The target is the Ixodoidea rho GTPase-activating protein gacJJ.

Target sequence: MDTVVSNMHSPCGSLPDPDCQGYLCKLSQQWKSWKKRFLVLKDACLYFYKDRNAPVAVGAFLLHGYRVQSCSMTGKKNTFEAIPPEPLMRHLRFLADTEYEKKRWLASMEYSIDRWIKV

Starting binder sequence: MRRLREIFRRYLPPSSLPFFEAFLRAYQRYRREGLSPEDAVELAFIEYFSPFENAAFLRALLEEVAQ

In silico complex, binder last:
Amino acid sequence: MDTVVSNMHSPCGSLPDPDCQGYLCKLSQQWKSWKKRFLVLKDACLYFYKDRNAPVAVGAFLLHGYRVQSCSMTGKKNTFEAIPPEPLMRHLRFLADTEYEKKRWLASMEYSIDRWIKV
Amino acid sequence: MRRLREIFRRYLPPSSLPFFEAFLRAYQRYRREGLSPEDAVELAFIEYFSPFENAAFLRALLEEVAQ
């Protein structure tokens, strides 16, 4: 877990062997708008960067115990969500450019979360 | 603990007491795992809040546990 804090303060390119990475739009609760972020998934932790060249992450999420699934949002295609195991934890919503990218992220997140549980 | 609760009251509405209790439980769990007070605060915080959107709140918590 101290690795997670260290990773948040490191460039995205310094994280070895990510489970998945790429650009996604994440729903910002503060702005009620979709914000494009470069995401790195590693060991059931999701790191958000403003872009792939950012020196530090703008945030992270621990997906331990999360469920990921497709979701419906008015006027949007290719949305999915990460549902927290407890209601007070953060609920994440994502928008992918294509159905392929959505499926890739869902599969990667499910794999990463499952592998973390077994560790 | 009372000082961390006061910081939560400063940044969150009174109805947010369940968030403090959840945060504290996570913080204590990370401390039992051997994390420093600062690392435990940051990890417990990101379970519930965006550090980017709540930077002043996180900073206040970090400053408190660094003393």
């Amino acid at each position: 877990m101290d690795t997670v804090v260290s990773n948040m303060h490191s460039p995205c390119g310094s994280l070895p062997d990510p489970d998945c990475q790429g650009y996604l739009c994440k729903l910002s609760q503060q702005w009620k708008s979709w914000k494009k972020r470069f995401l790195v998934l590693k060991d059931a932790c999701l790191y958000f960067y403003k872009d792939r060249n950012a020196p530090v992450a703008v945030g992270a999420f621990l997906l331990h115990g999360y469920r990921v699934q497709s979701c419906s949002m008015t006027g949007k295609k290719n949305t999915f969500e990460a549902i927290p195991p407890e209601p007070l934890m953060r609920h994440l919503r994502f928008l992918a450019d294509t159905e392929y990218e959505k499926k890739r992220w869902l599969a990667s997140m499910e794999y990463s979360i499952d592998r973390w549980i077994k560790v | 603990m009372r000082r961390l609760r006061e910081i939560f009251r400063r940044y969150l509405p009174p109805s947010s007491l369940p968030f403090f209790e959840a945060f504290l439980r996570a913080y204590q769990r990370y401390r039992r795992e051997g994390l420093s007070p600062e690392d435990a605060v940051e990890l417990a915080f990101i379970e519930y809040f965006s550090p980017f959107e709540n930077a002043a709140f996180l900073r206040a918590l970090l400053e408190e546990v660094a003393q």

All structures and binding changes described here are computed predictions, not experimental observations.

## Variant 1: E53Q

The binder's loop residue E53 hydrogen-bonds to target S28 and rests against target Q30. What happens when it becomes glutamine?

The variant comes out behind in the prediction, and the starting design remains the parent, the design on which each swap is made. No reliable bound arrangement emerges. Glutamine has nearly the same shape as glutamate, so the negative charge may matter here.

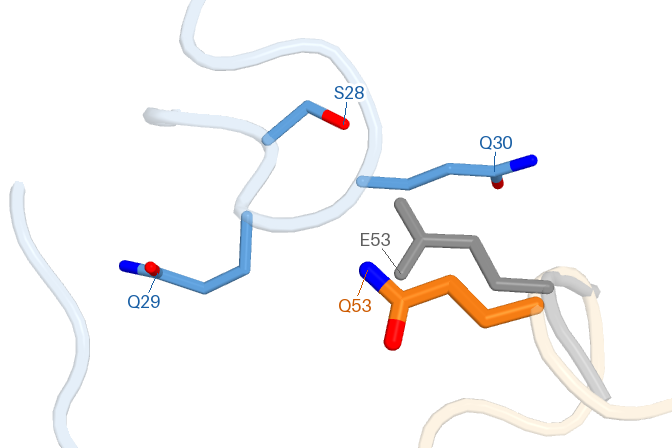
E53Q laid onto the parent's pose, with the old side chain in gray, the new one in orange and target S28, Q29 and Q30 in blue. Only one of the repeated predictions is pictured each time, with dashes for its possible hydrogen bonds; the discussion ignores those that don't recur across predictions.

## Variant 2: Y48M

Y48, in binder helix 3, lies against target L88 and M89. How does methionine fare in its place?

The modelled interaction gets weaker, and the swap is dropped. The binder's placement is uncertain, but a flexible chain plausibly covers these nonpolar residues less well than a broad ring.

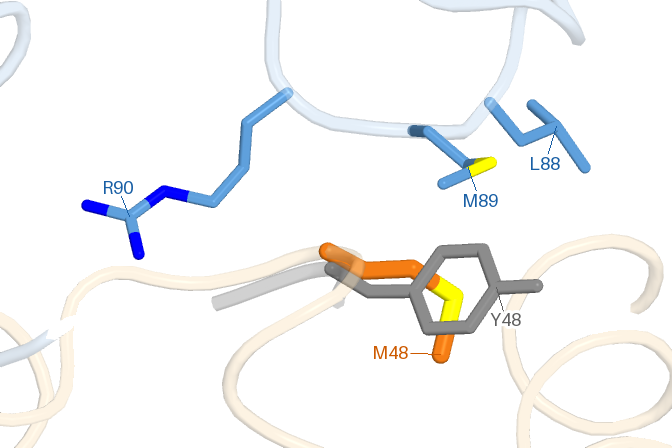
Y48M beside target L88, M89 and R90.

## Variant 3: E53L

What if binder E53, with its hydrogen bond to target S28 and its contact with Q30, becomes leucine?

This variant ranks lower, so E53 stays. There is no dependable structure to inspect. Leucine's side chain has no charge and cannot hydrogen-bond, which probably makes it a poor match for this polar patch.

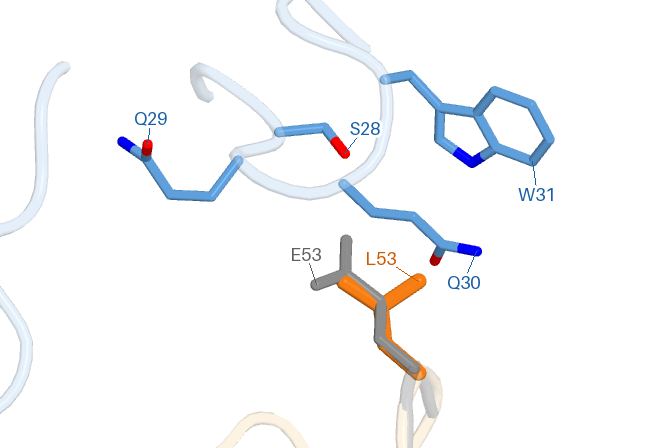
E53L laid onto the parent's pose, near target S28, Q29, Q30 and W31.

## Variant 4: S50D

The binder's loop residue S50 only grazes target R90. What does an aspartate do here?

The swap is predicted to be helpful, and this variant becomes the parent. D50 forms salt bridges with target K26 and R90. Pairing a carboxylate with these positive side chains apparently outweighs a loss elsewhere, the hydrogen bond from binder E42 to target H9.

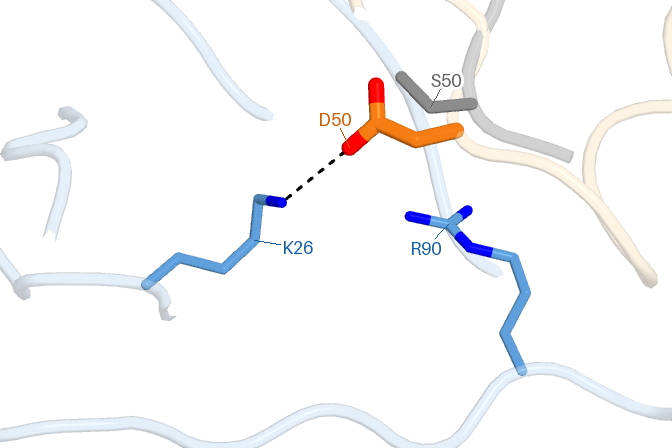
S50D with target K26 and R90.

## Variant 5: E53K

In the new parent, binder E53 hydrogen-bonds to target S28 and sits against both S28 and Q30. What follows from reversing its charge with lysine?

The variant falls behind in the prediction and is set aside, with no trustworthy pose. Glutamine, leucine and lysine all remove the carboxylate, which suggests that this group is what suits the site. Lysine might also be repelled by target K26.

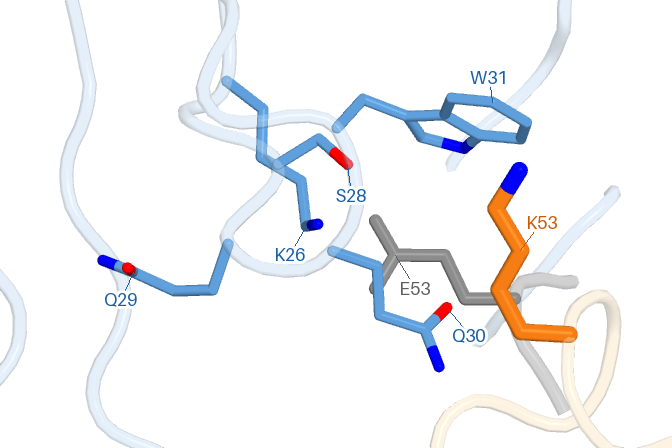
E53K with target K26, S28, Q29, Q30 and W31.

## Variant 6: I46R

I46, in binder helix 3, touches target A60 and makes a backbone hydrogen bond with target R90. How does arginine compare?

It ranks far lower, and I46 is retained. The complex cannot be modelled with confidence. A long, charged side chain probably fits badly against the small, nonpolar A60, and it could disturb the backbone bond too.

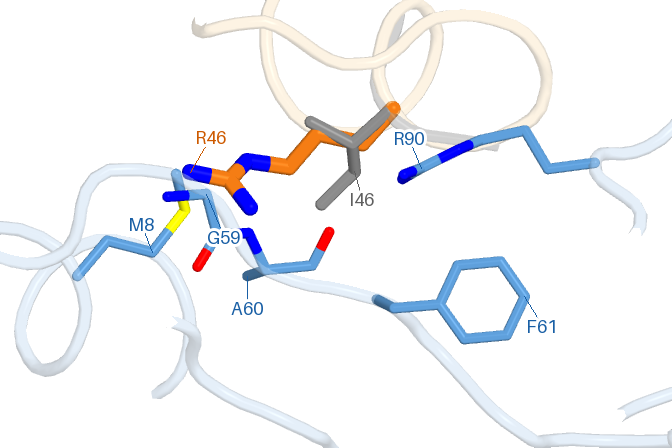
I46R laid onto the parent's pose, among target M8, G59, A60, F61 and R90.

## Variant 7: Y48M

With D50 in place, binder Y48 still leans on target L88 and M89. What does methionine do in this background?

Once again the swap is predicted to be harmful, and it is not kept. M48 only brushes target L88 and R90, while binder E42 loses contact with target M8. This supports the idea that the ring supplies packing that methionine cannot.

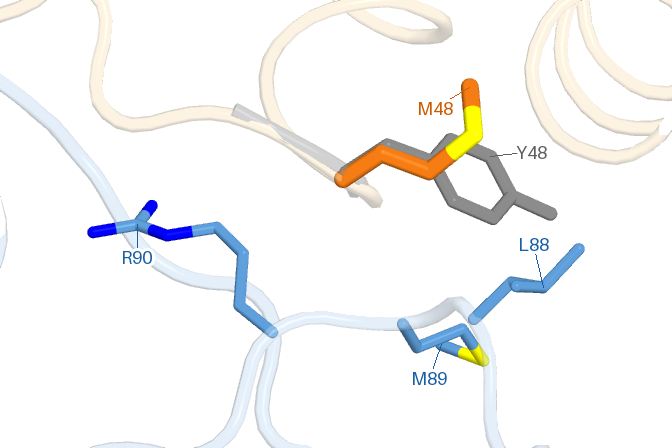
Y48M with target L88, M89 and R90.

## Variant 8: L43Q

L43, in binder helix 3, nestles against target M1, V4 and V5. What is the effect of glutamine here?

The modelled interaction gets much weaker, so L43 stays. No clear binding pose is found. Glutamine is similar in size, but its amide would likely give up water without finding hydrogen-bond partners on this greasy patch.

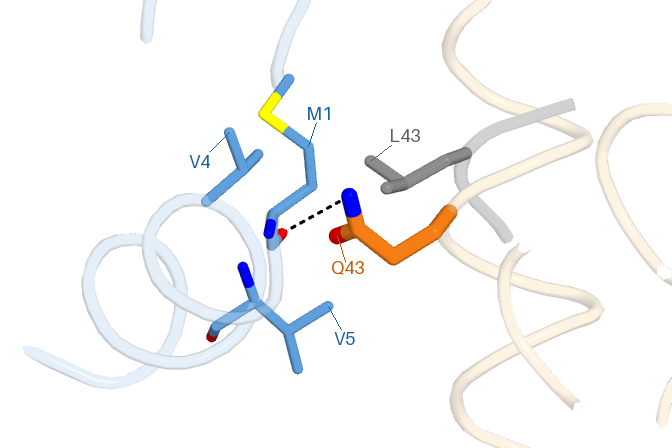
L43Q with target M1, V4 and V5.

## Variant 9: D50G

Binder D50 makes salt bridges to target K26 and R90. How does the design respond to glycine at this loop position?

It comes out far behind in the prediction, and the parent keeps D50. The bound geometry is uncertain, but glycine cannot form the salt bridges and may also loosen the loop.

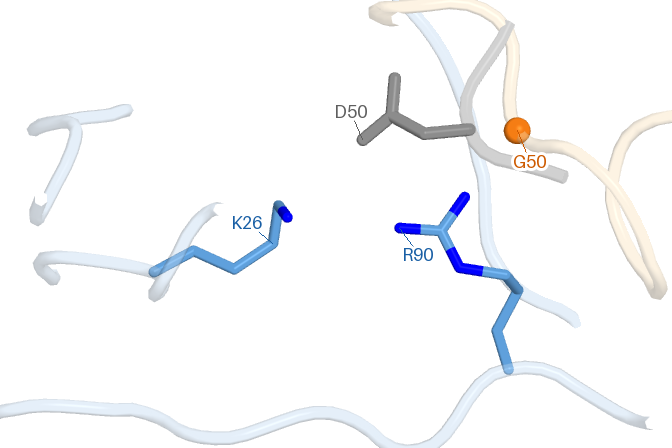
D50G beside target K26 and R90.

## Variant 10: E42R

E42, in binder helix 3, lies against target M8 in this parent. What happens with arginine?

The variant ranks lower and is not carried forward. R42 finds no stable partner, and binder L43 loses contact with target V4. Binder E53 gains hydrogen bonds to the backbone of target Q29 and Q30, but these seem not to make up for the poorer fit along the target helix.

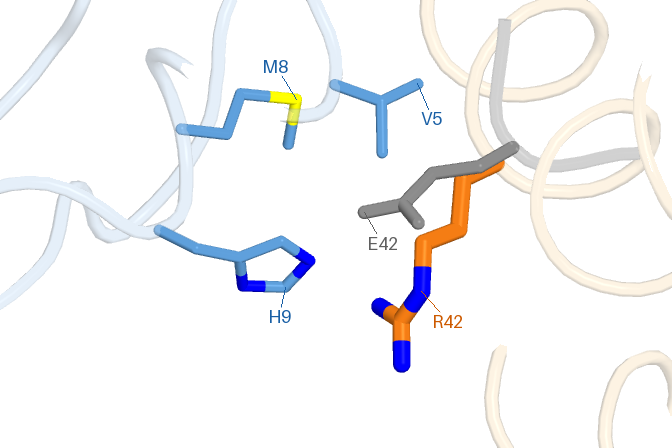
E42R with target V5, M8 and H9.

## Variant 11: Y48V

Suppose binder Y48, the partner of target L88 and M89, becomes valine. Where does that variant stand?

It ranks far below the parent, which keeps its tyrosine. No convincing pose is available. Valine is nonpolar but probably too short to cover the same surface, and its branching next to the backbone is generally unfavorable in a helix.

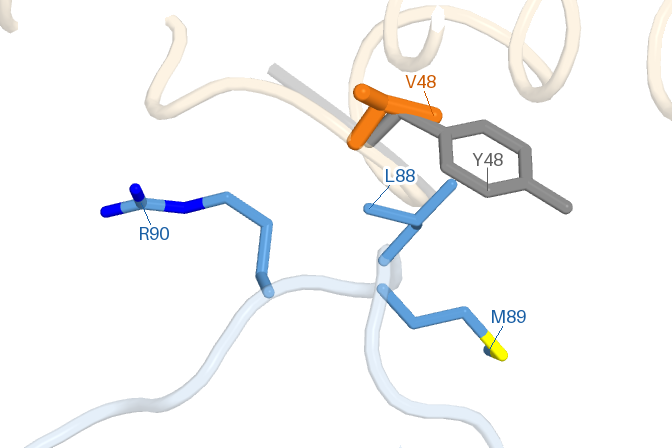
Y48V near target L88, M89 and R90.

## Variant 12: A22Y

A22, in binder helix 2, makes only glancing contact with target L88. What comes of swapping it for tyrosine?

The modelled interaction weakens, and A22 stays. Y22 does settle against target L88, and binder E53 gains a hydrogen bond to the backbone of target Q30. These added contacts do not explain the result.

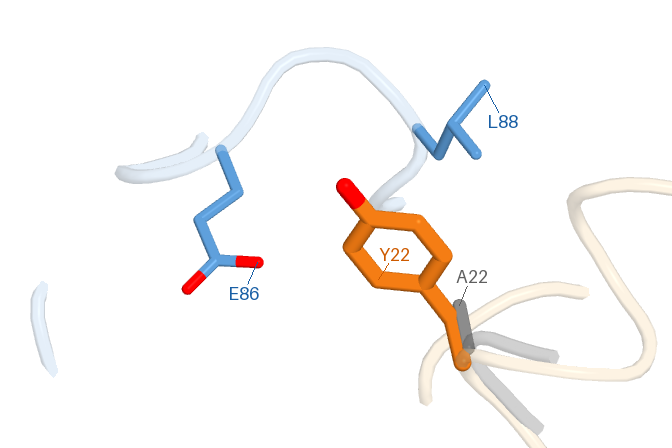
A22Y with target E86 and L88.

## Variant 13: F19R

F19, also in binder helix 2, rests its ring on target L88. How does arginine do in its place?

The variant comes out ahead in the prediction and becomes the parent, carrying both S50D and F19R. R19 hydrogen-bonds to the backbone of target L88, and binder P18 now meets L88 as well. Binder E42 regains its hydrogen bond to target H9, while binder I46 replaces it against target M8. The benefit may come from the new backbone bond, from this wider resettling, or from both.

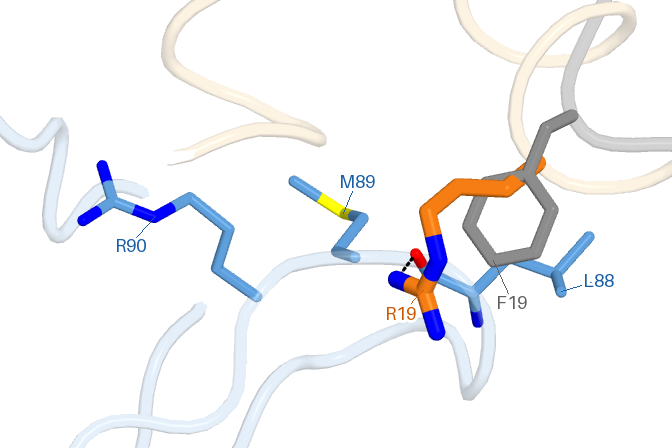
F19R with target L88, M89 and R90.

## Variant 14: P18Q

P18, in binder helix 2, now touches target L88. What difference does glutamine make?

The swap is predicted to be harmless, ranking about level with the parent, and P18 is retained. Q18 touches target L88 too, so this contact may not depend on a particular side chain.

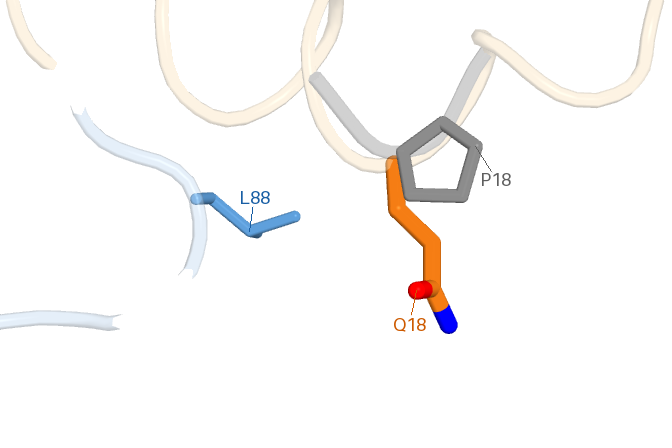
P18Q beside target L88.

## Variant 15: E42D

Binder E42 now sits against target V5 and hydrogen-bonds to target H9. What happens with aspartate, which has the same charge and is one carbon shorter?

The modelled interaction becomes far weaker, so E42 stays. D42 scarcely reaches target V5 and lacks the bond to H9. Binder D39 also ends up near the like-charged target D2, and binder P51 loses contact with target G59. Taken with E42R, this suggests that both reach and charge matter here.

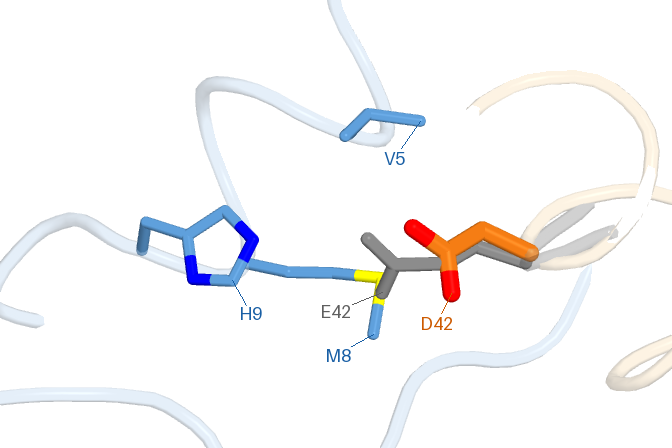
E42D with target V5, M8 and H9.

## Variant 16: L43V

How does valine compare with binder L43, which fits against target M1, V4 and V5?

The swap is predicted to be harmful and is dropped. V43 only skims target M1, V5 and L62. Binder P51 parts from target G59, although binder E53 gains a hydrogen bond to the backbone of target Q29. Together with L43Q, this points to a need for a nonpolar side chain with leucine's length.

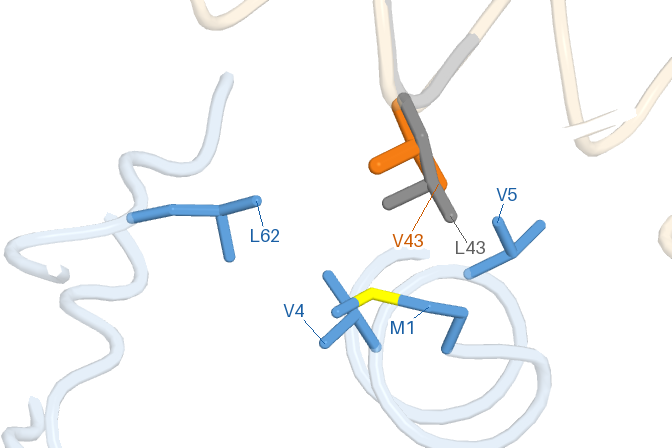
L43V with target M1, V4, V5 and L62.

## Variant 17: F52E

The binder's loop residue F52 lies against target K50 and V58. What does glutamate do there?

The modelled interaction gets stronger, and the swap is kept. E52 holds on to target V58 and forms a salt bridge with target R37, while binder E53 gains a hydrogen bond to the backbone of target Q29. An acid probably suits these positively charged surroundings better than a ring, with its carbon stem preserving some packing.

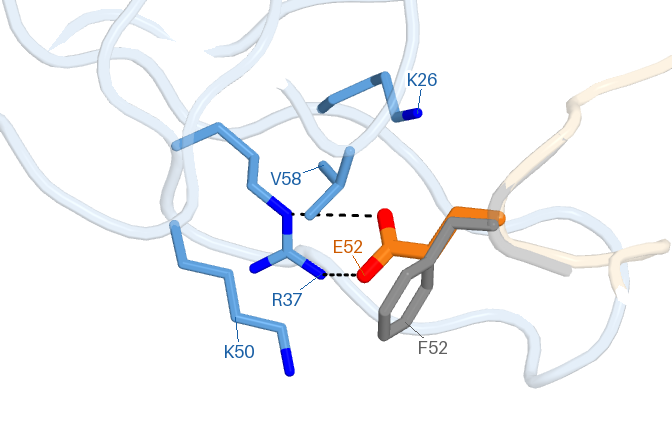
F52E with target K26, R37, K50 and V58.

## What this target wants

The best design of the series combines F19R, S50D and F52E, and it comes out far ahead of the start in the prediction.

Final binder sequence: MRRLREIFRRYLPPSSLPRFEAFLRAYQRYRREGLSPEDAVELAFIEYFDPEENAAFLRALLEEVAQ

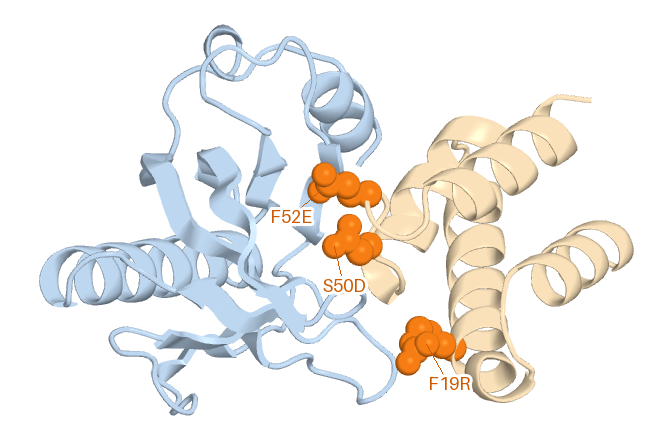
The whole final complex, with the target in pale blue, the binder in pale orange and the side chains changed by F19R, S50D and F52E as orange spheres.

The predictions favor a hydrophobic face on binder helix 3. In the confidently modelled final complex, L43 covers target M1, V4 and V5, I46 meets target M8, A60 and L62, and the ring of Y48 lies on target L88 and M89. Binder I46 and E47 add backbone hydrogen bonds with target R90. At binder position 42, the preferred residue is glutamate, long enough to reach target H9.

In the binder loop that follows, the predictions favor acids: D50 for target K26 and R90, E52 for target R37, and E53 for target S28 and the backbone of Q29 and Q30. On binder helix 2, position 18 accepts proline or glutamine. Arginine is preferred to phenylalanine at 19, although its bond to target L88 is not among the final contacts.

The swaps to avoid, by these predictions, are those that put polar or charged groups at binder positions 43 or 46, shorten the side chains at 42 or 43, trade the ring at 48 for a smaller nonpolar group, or remove the acids at 42, 50 or 53. Tyrosine at 22 is also disfavored, a reminder that added contact alone does not ensure stronger predicted binding.